The target was small ribosomal subunit protein uS11.

Target sequence: MASRQQARQQAASASARRRKGKRTVSEGVAYIRATFNNTMITIADPKGNVVAWSSAGAAGFKGSRKGTPFAAQVAAERAARMAIDMGMRSVTVFMKGPGAGRESAVRALGAAGFQVLAIKDVTPIPHNGCRPPKKRRV

Starting minibinder: PPYSDMSPEEWAEYVADPENAAEILDFLRDLYEHMGKSEEAVESLIELAEYIFGDAPALDEFYEWLASQ

This is the structural model for those sequences.
């Protein structure tokens, strides 16, 4: 009960801001989350205001196809087109996750017309720590 | 919606599906942890969640999770 009121108060503040701050700057941030089952792309301005969003599921891919490089490409193209139409020209990209589509998504952002200023992989290190690849067995 | 080829009815079914909703909730939680926790970023995350879920039950789940942070 109380948690809904707190979140609702935050939602009301966000609604008021939608009318004020929707014009974008030319430089933004693209966040790509590529899991084994989906690729999701969020494009925001530097202040954290979301400008465009898409995912492989939102692009109409179903089941295991959501995790493919092609689905990631389509999702990234949609998000990029929306942000570019609003005036965004360049992005810094943060990518996270082991999914097959993360590189395809980054490439699609560039192909859609973004100048990609930097690419940062923020995927967490696995639970076993910084273990190198296994050496060859002899 | 403008982010999707789905009709509004198809989108409503998509986000009502518990598996799809769980994927999106996990993504929103990850955005919260990565994009920072300024008032502006949190407000934008709420707007995104409201836009994605609309009237779906997962929106209440998102609000409850956010309030627990």
């Amino acid at each position: 009960m109380a948690s809904r009121q707190q979140a609702r108060q935050q939602a009301a503040s966000a609604s008021a801001r939608r009318r004020k701050g929707k014009r974008t700057v030319s430089e933004g941030v693209a966040y790509i989350r590529a899991t084994f089952n989906n690729t999701m792309i969020t494009i925001a301005d530097p202040k954290g205001n979301v400008v465009a969003w898409s995912s492989a599921g939102a692009a109409g891919f179903k089941g295991s196809r959501k995790g493919t490089p092609f689905a990631a490409q389509v999702a990234a193209e949609r998000a990029a087109r929306m942000a570019i139409d609003m005036g965004m020209r360049s992005v810094t990209v943060f990518m996270k996750g082991p999914g097959a589509g993360r590189e395809s998504a980054v490439r699609a952002l560039g192909a859609a017309g973004f100048q990609v200023l930097a690419i940062k992989d923020v995927t967490p290190i696995p639970h076993n720590g910084c273990r190198p690849p296994k050496k060859r067995r002899v | 919606p403008p982010y999707s080829d789905m009709s509004p009815e198809e989108w409503a079914e998509y986000v009502a599906d518990p598996e799809n909703a769980a994927e999106i909730l996990d993504f929103l939680r990850d955005l919260y942890e990565h994009m920072g926790k300024s008032e502006e970023a949190v407000e934008s995350l709420i707007e995104l969640a409201e836009y994605i879920f609309g009237d779906a039950p997962a929106l209440d789940e998102f609000y409850e999770w956010l309030a627990s942070q």

All structures and binding effects described here were predicted by computer, and none was measured in an experiment.

## Step 1: Position 23

The first swap was E to M at position 23 of the binder, where the glutamate made a hydrogen bond to target N38 and a salt bridge with target K66. Judged against the starting design, the predicted effect was a reduction in binding. The variant could not be placed reliably on the target, so the loss of those polar links was only a possible cause. The starting design remained the template, the best design so far and the base for the next swap.

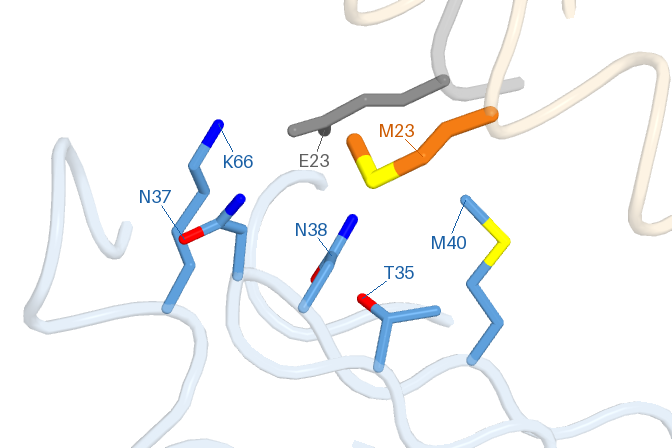
E to M at position 23, with the old side chain in gray, the new one in orange, and target residues including N38 and K66 in blue. The close-ups each come from a single predicted structure, whose polar contacts are dashed; the description keeps to bonds found in a majority of the models.

## Step 2: Positions 26 and 47

This step combined D to Q at position 26 with E to P at position 47. The old residues formed salt bridges with target R33 and R18, respectively. The computed call on binding was unfavorable, and the template stayed. No trustworthy bound structure emerged. Either lost charge could have mattered, as could a proline disrupting the binder's third helix.

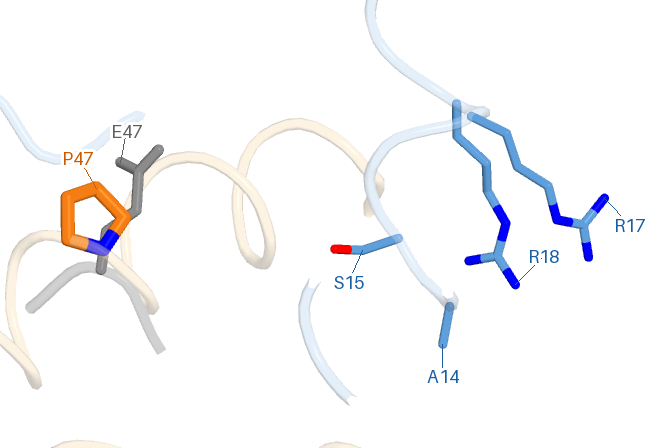
E to P at position 47, near target R17 and R18.

## Step 3: Positions 2, 27 and 34

The swaps were P to D at position 2, F to H at position 27 and H to F at position 34. On the target, the proline grazed R78 and M82, the phenylalanine lay against Y31, R33, M40 and W53, and the histidine met Y31, F94 and V122.

According to the prediction, the binder became no better or worse at holding the target, so the template stood. Binder H27 gained a hydrogen bond to target T42 but lost W53, binder F34 lost target F94, and binder D2 had no stable partner. Gains and losses may have canceled.

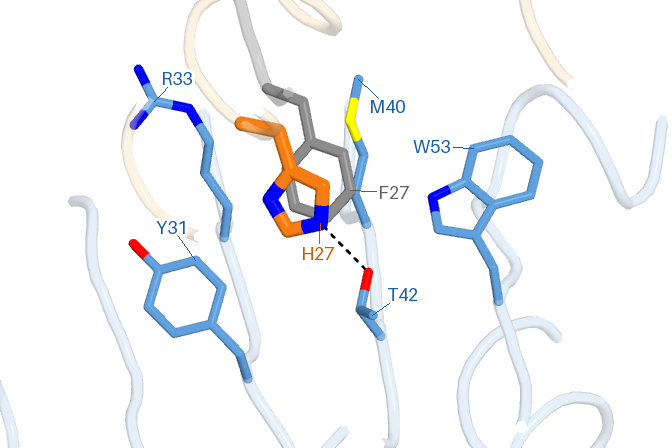
F to H at position 27, among target Y31, R33, M40, T42 and W53.

## Step 4: Positions 11 and 27

F to H at position 27 returned, now with W to F at position 11 in the first helix. Both old rings touched target W53, and the tryptophan also reached A58. The predicted effect on binding was an improvement, and the pair entered the template.

Binder F11 kept target W53, H27 again bonded to target T42, and binder I24 settled against target M40. Histidine plausibly suited this partly polar strand surface, though neither swap was tested alone.

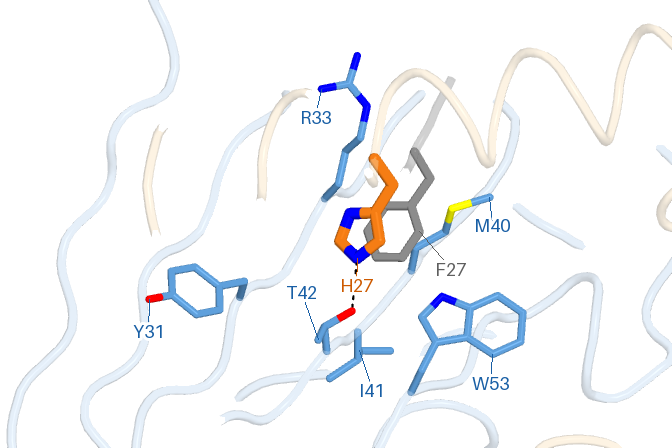
F to H at position 27, with target R33, M40 and T42 nearby.

## Step 5: Positions 3, 5 and 14

Next came Y to E at position 3, D to E at position 5 and Y to F at position 14. In the binder, Y3 rested on target A52, W53 and M82, D5 paired with target R78, and Y14 touched target G57. The modelled verdict on binding was unfavorable, and the swaps were dropped.

Positions 5 and 14 kept their partners, but E3 only brushed target R78, and links to target A58 and K66 disappeared elsewhere. Taking an aromatic ring off a hydrophobic patch was a plausible cost, though not an isolated one.

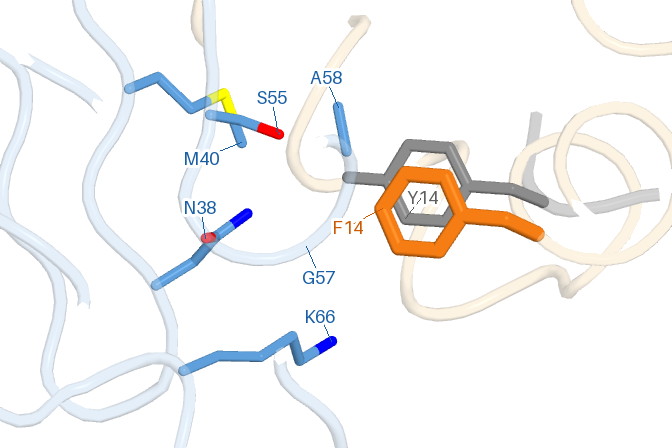
Y to F at position 14, beside target S55, G57 and A58.

## Step 6: Position 6

The swap was M to L at position 6, a loop residue lying against target A58. According to the prediction, it made the binder far better at holding the target, and it joined the template. Leucine touched the same alanine, so the contacts did not explain the gain. Its less flexible side chain may have steadied the loop.

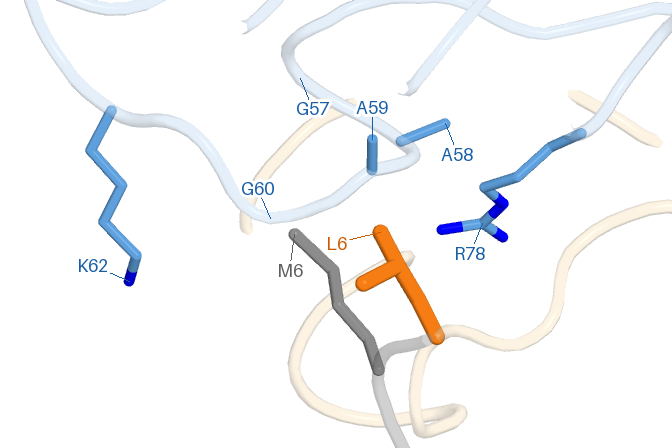
M to L at position 6, near target G57, A58 and A59.

## Step 7: Positions 24, 31 and 34

The second helix received I to V at position 24, L to H at position 31 and H to I at position 34. The old isoleucine touched target M40, the leucine target Y31 and T42, and the histidine target Y31. The predicted effect was a large reduction in binding, leaving the template unchanged.

Those contacts survived, and I34 added target F94, but the binder shifted and lost contacts with target M82 and V50 while making others. A polar histidine may have fitted poorly in the leucine's place, although the swaps could not be separated.

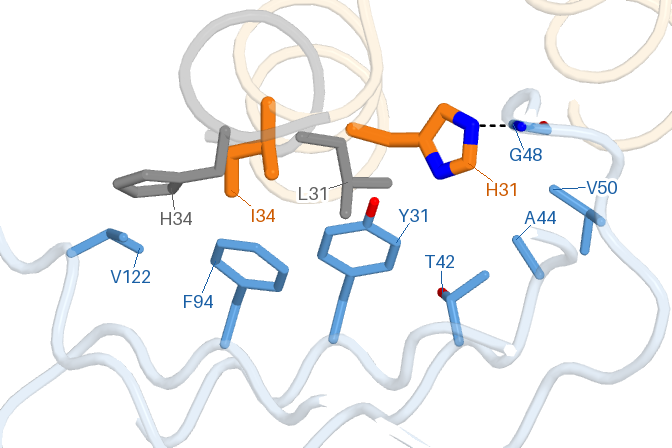
L to H at position 31 and H to I at position 34, near target Y31, T42 and F94.

## Step 8: Position 30

D to Q at position 30 replaced an aspartate that formed a salt bridge with target K96. The computed call on binding was strongly unfavorable, so the template kept D30. Glutamine still lay against the lysine but could not pair with its charge, which suggested that the negative charge was what counted here.

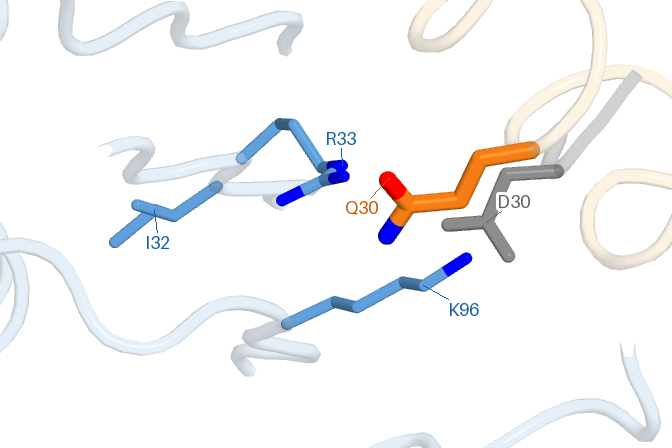
D to Q at position 30, beside target R33 and K96.

## Step 9: Position 23 again

This swap was E to F at position 23, where the glutamate by now only skimmed target N37, N38 and M40. The prediction made the binder far worse at holding the target, and the swap was set aside.

The ring spread over target R33, T35, N38, T39 and M40. The binder also moved, parting its Y14 from target A58 and its M35 from target V50. The new packing may have come at the expense of the fit elsewhere.

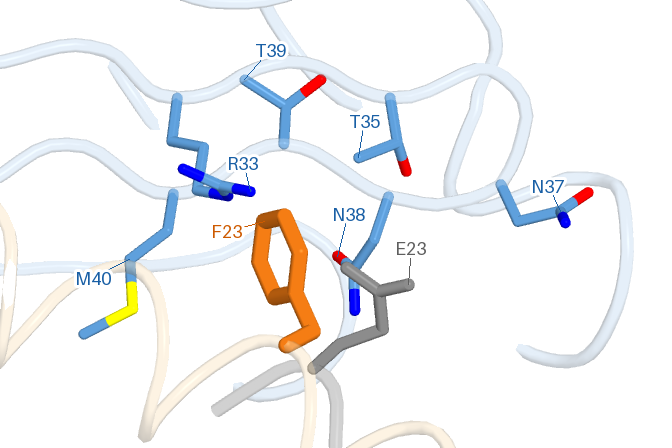
E to F at position 23, among target R33, T35, N38, T39 and M40.

## Step 10: Positions 23, 34 and 35

Here E to F at position 23 came with H to I at position 34 and M to F at position 35. In the template, E23 was scarcely engaged, H34 touched target Y31, and M35 touched target Y31, G48 and V50. The predicted effect on binding was an improvement, and all three were carried forward.

The binder shifted, with F23 covering the same patch as before. Its I34 met target Y31, F94 and V122, while its F35 lay across target V29, Y31, T42, A44 and V50. Since F23 alone had hurt, hydrophobic packing at the helix's other end probably helped accommodate it, through one or both companion swaps.

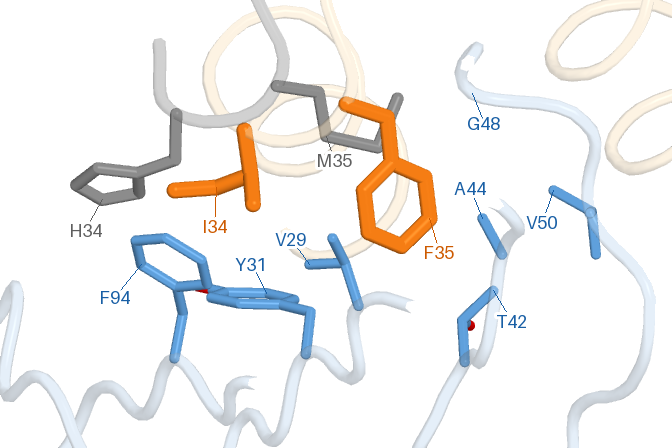
M to F at position 35 and H to I at position 34, near target V29, Y31, V50 and F94.

## Step 11: Position 50

E to Q at position 50 altered a third-helix residue in glancing contact with target R8 and A11. The modelled call on binding was neutral, and the template stayed. Glutamine just grazed target R8, so this position was probably too peripheral for its charge to matter.

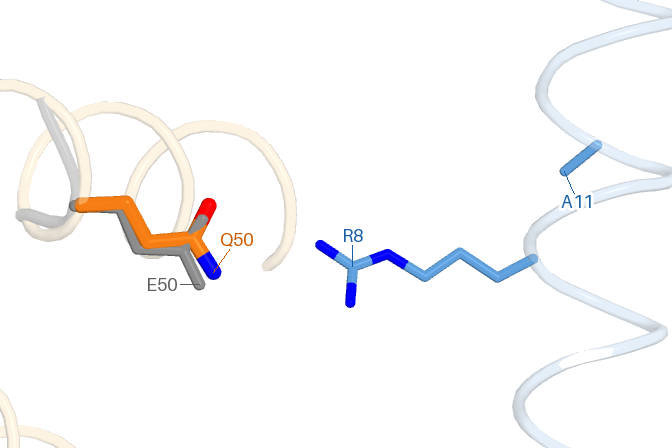
E to Q at position 50, near target R8 and A11.

## Step 12: Positions 40 and 41

The swaps were E to S at position 40 and A to D at position 41. Both faced a target loop, where the glutamate touched K47 and hydrogen-bonded to N49, and the alanine sat against G48. According to the prediction, the binder became much worse at holding the target, and the pair was discarded.

There was no dependable complex to inspect. Serine may have been too short to reach the loop, or aspartate too large and charged to sit against its backbone.

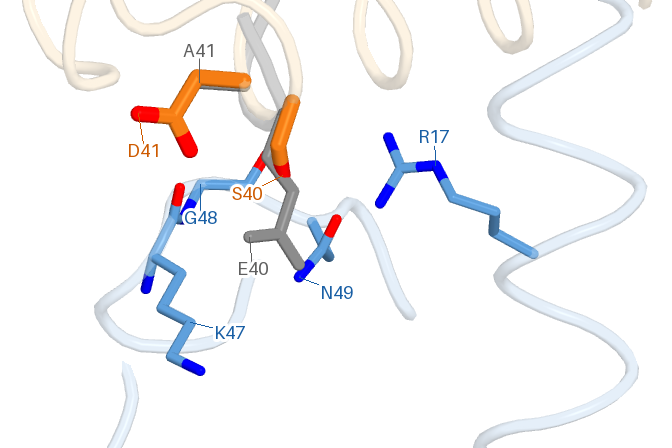
E to S at position 40 and A to D at position 41, overlaid on the template's pose beside target K47, G48 and N49.

## Step 13: The ring at position 23

F to L at position 23 exchanged the ring that covered target R33, T35, N38, T39 and M40. The predicted effect was a large reduction in binding, so F23 stayed. Leucine made only faint contacts, and binder D26 and H27 both lost packing against target R33. In this template, the patch seemed to need a broad ring to span it.

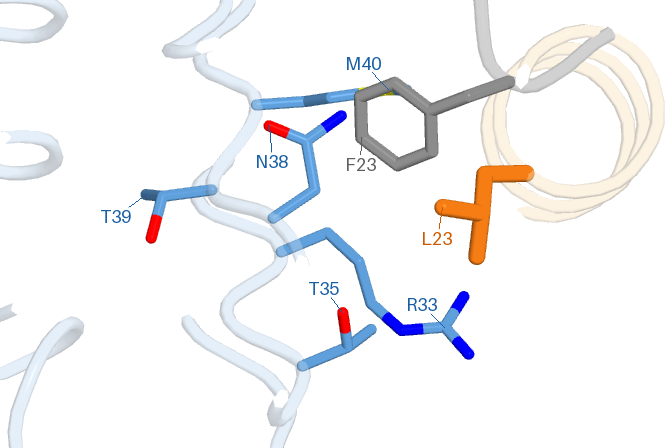
F to L at position 23, among target R33, T35, N38 and M40.

## Step 14: Position 48

L to K at position 48 changed a third-helix residue nestled against target V50 and W53. The computed verdict on binding was strongly unfavorable, and the leucine was retained. The variant found no convincing placement. A likely reason was the cost of burying a charge against hydrophobic side chains, on a target already rich in positive residues.

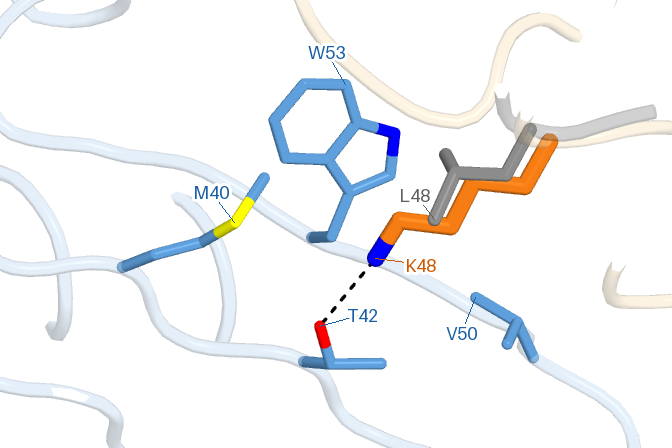
L to K at position 48, beside target V50 and W53.

## Step 15: Positions 14, 40 and 41

This step made Y to F at position 14, E to R at position 40 and A to G at position 41. The tyrosine now hydrogen-bonded to target S55 and touched G57 and A58, while the other two held the target's K47 to N49 loop. The binder was predicted to be far worse at holding the target, and the template stood.

Binder F14 kept only target G57, R40 brought a positive charge near target K47, and G41 hardly reached the loop. Binder I34 and F35 also lost some contacts. Any of these changes could have contributed.

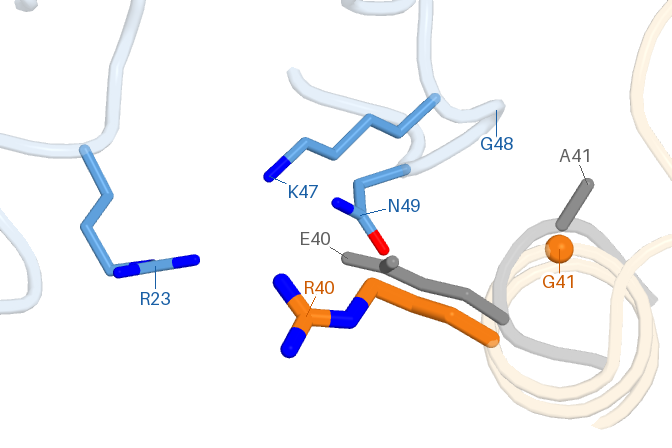
E to R at position 40 and A to G at position 41, near target K47, G48 and N49.

## Step 16: Position 51

Y to E at position 51 replaced a ring that leaned on target W53. The predicted effect on binding was an improvement, and the swap entered the template. Glutamate hydrogen-bonded to target S15 and W53 and formed a salt bridge with target R19. These polar links apparently outweighed the lost aromatic packing.

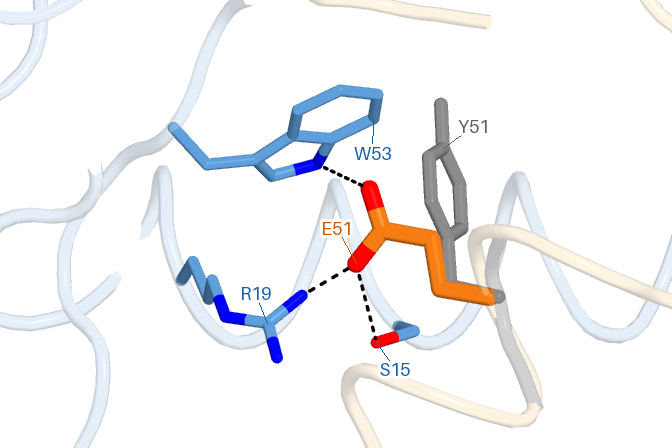
Y to E at position 51, with the old binder overlaid on the new pose beside target S15, R19 and W53.

## The resulting design

The best design came from step 16 and was predicted to bind far better than the start. It carried the new residues L6, F11, F23, H27, I34, F35 and E51.

Final sequence: PPYSDLSPEEFAEYVADPENAAFILDHLRDLYEIFGKSEEAVESLIELAEEIFGDAPALDEFYEWLASQ

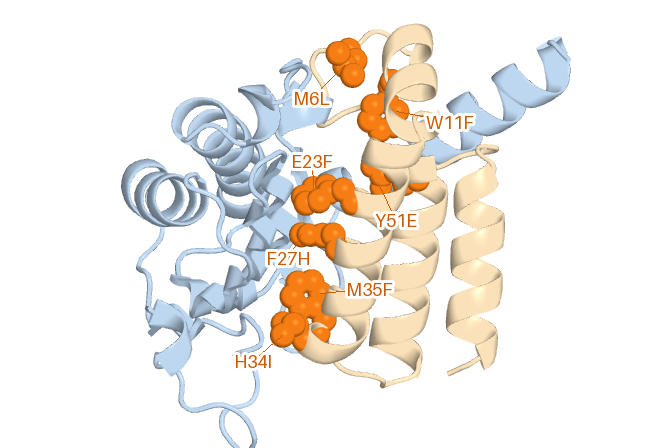
The whole final complex, with the target in pale blue, the binder in pale orange and the side chains that differ from the start as orange spheres.

## What uS11 wanted from a binder

The predictions favored a hydrophobic face over the target's strands, built from binder L31, I34, F35 and L48. An aromatic ring at position 23 was favored too, but only in the company of I34 and F35. Leucine beat methionine at position 6, and H27, bonded to target T42, was favored together with F11.

Around that face, the predictions favored acids with definite partners, most clearly binder D30 with target K96 and binder E51 with target R19. Evidence from combined swaps also supported keeping binder Y3, Y14, D26, E40 and A41.

The changes to avoid, by these predictions, were neutralizing D30, putting lysine at position 48, shrinking an established F23, and disturbing the pair facing the target's K47 to N49 loop. Extra contacts alone did not guarantee better predicted binding, because a side chain's value could depend on the rest of its helix.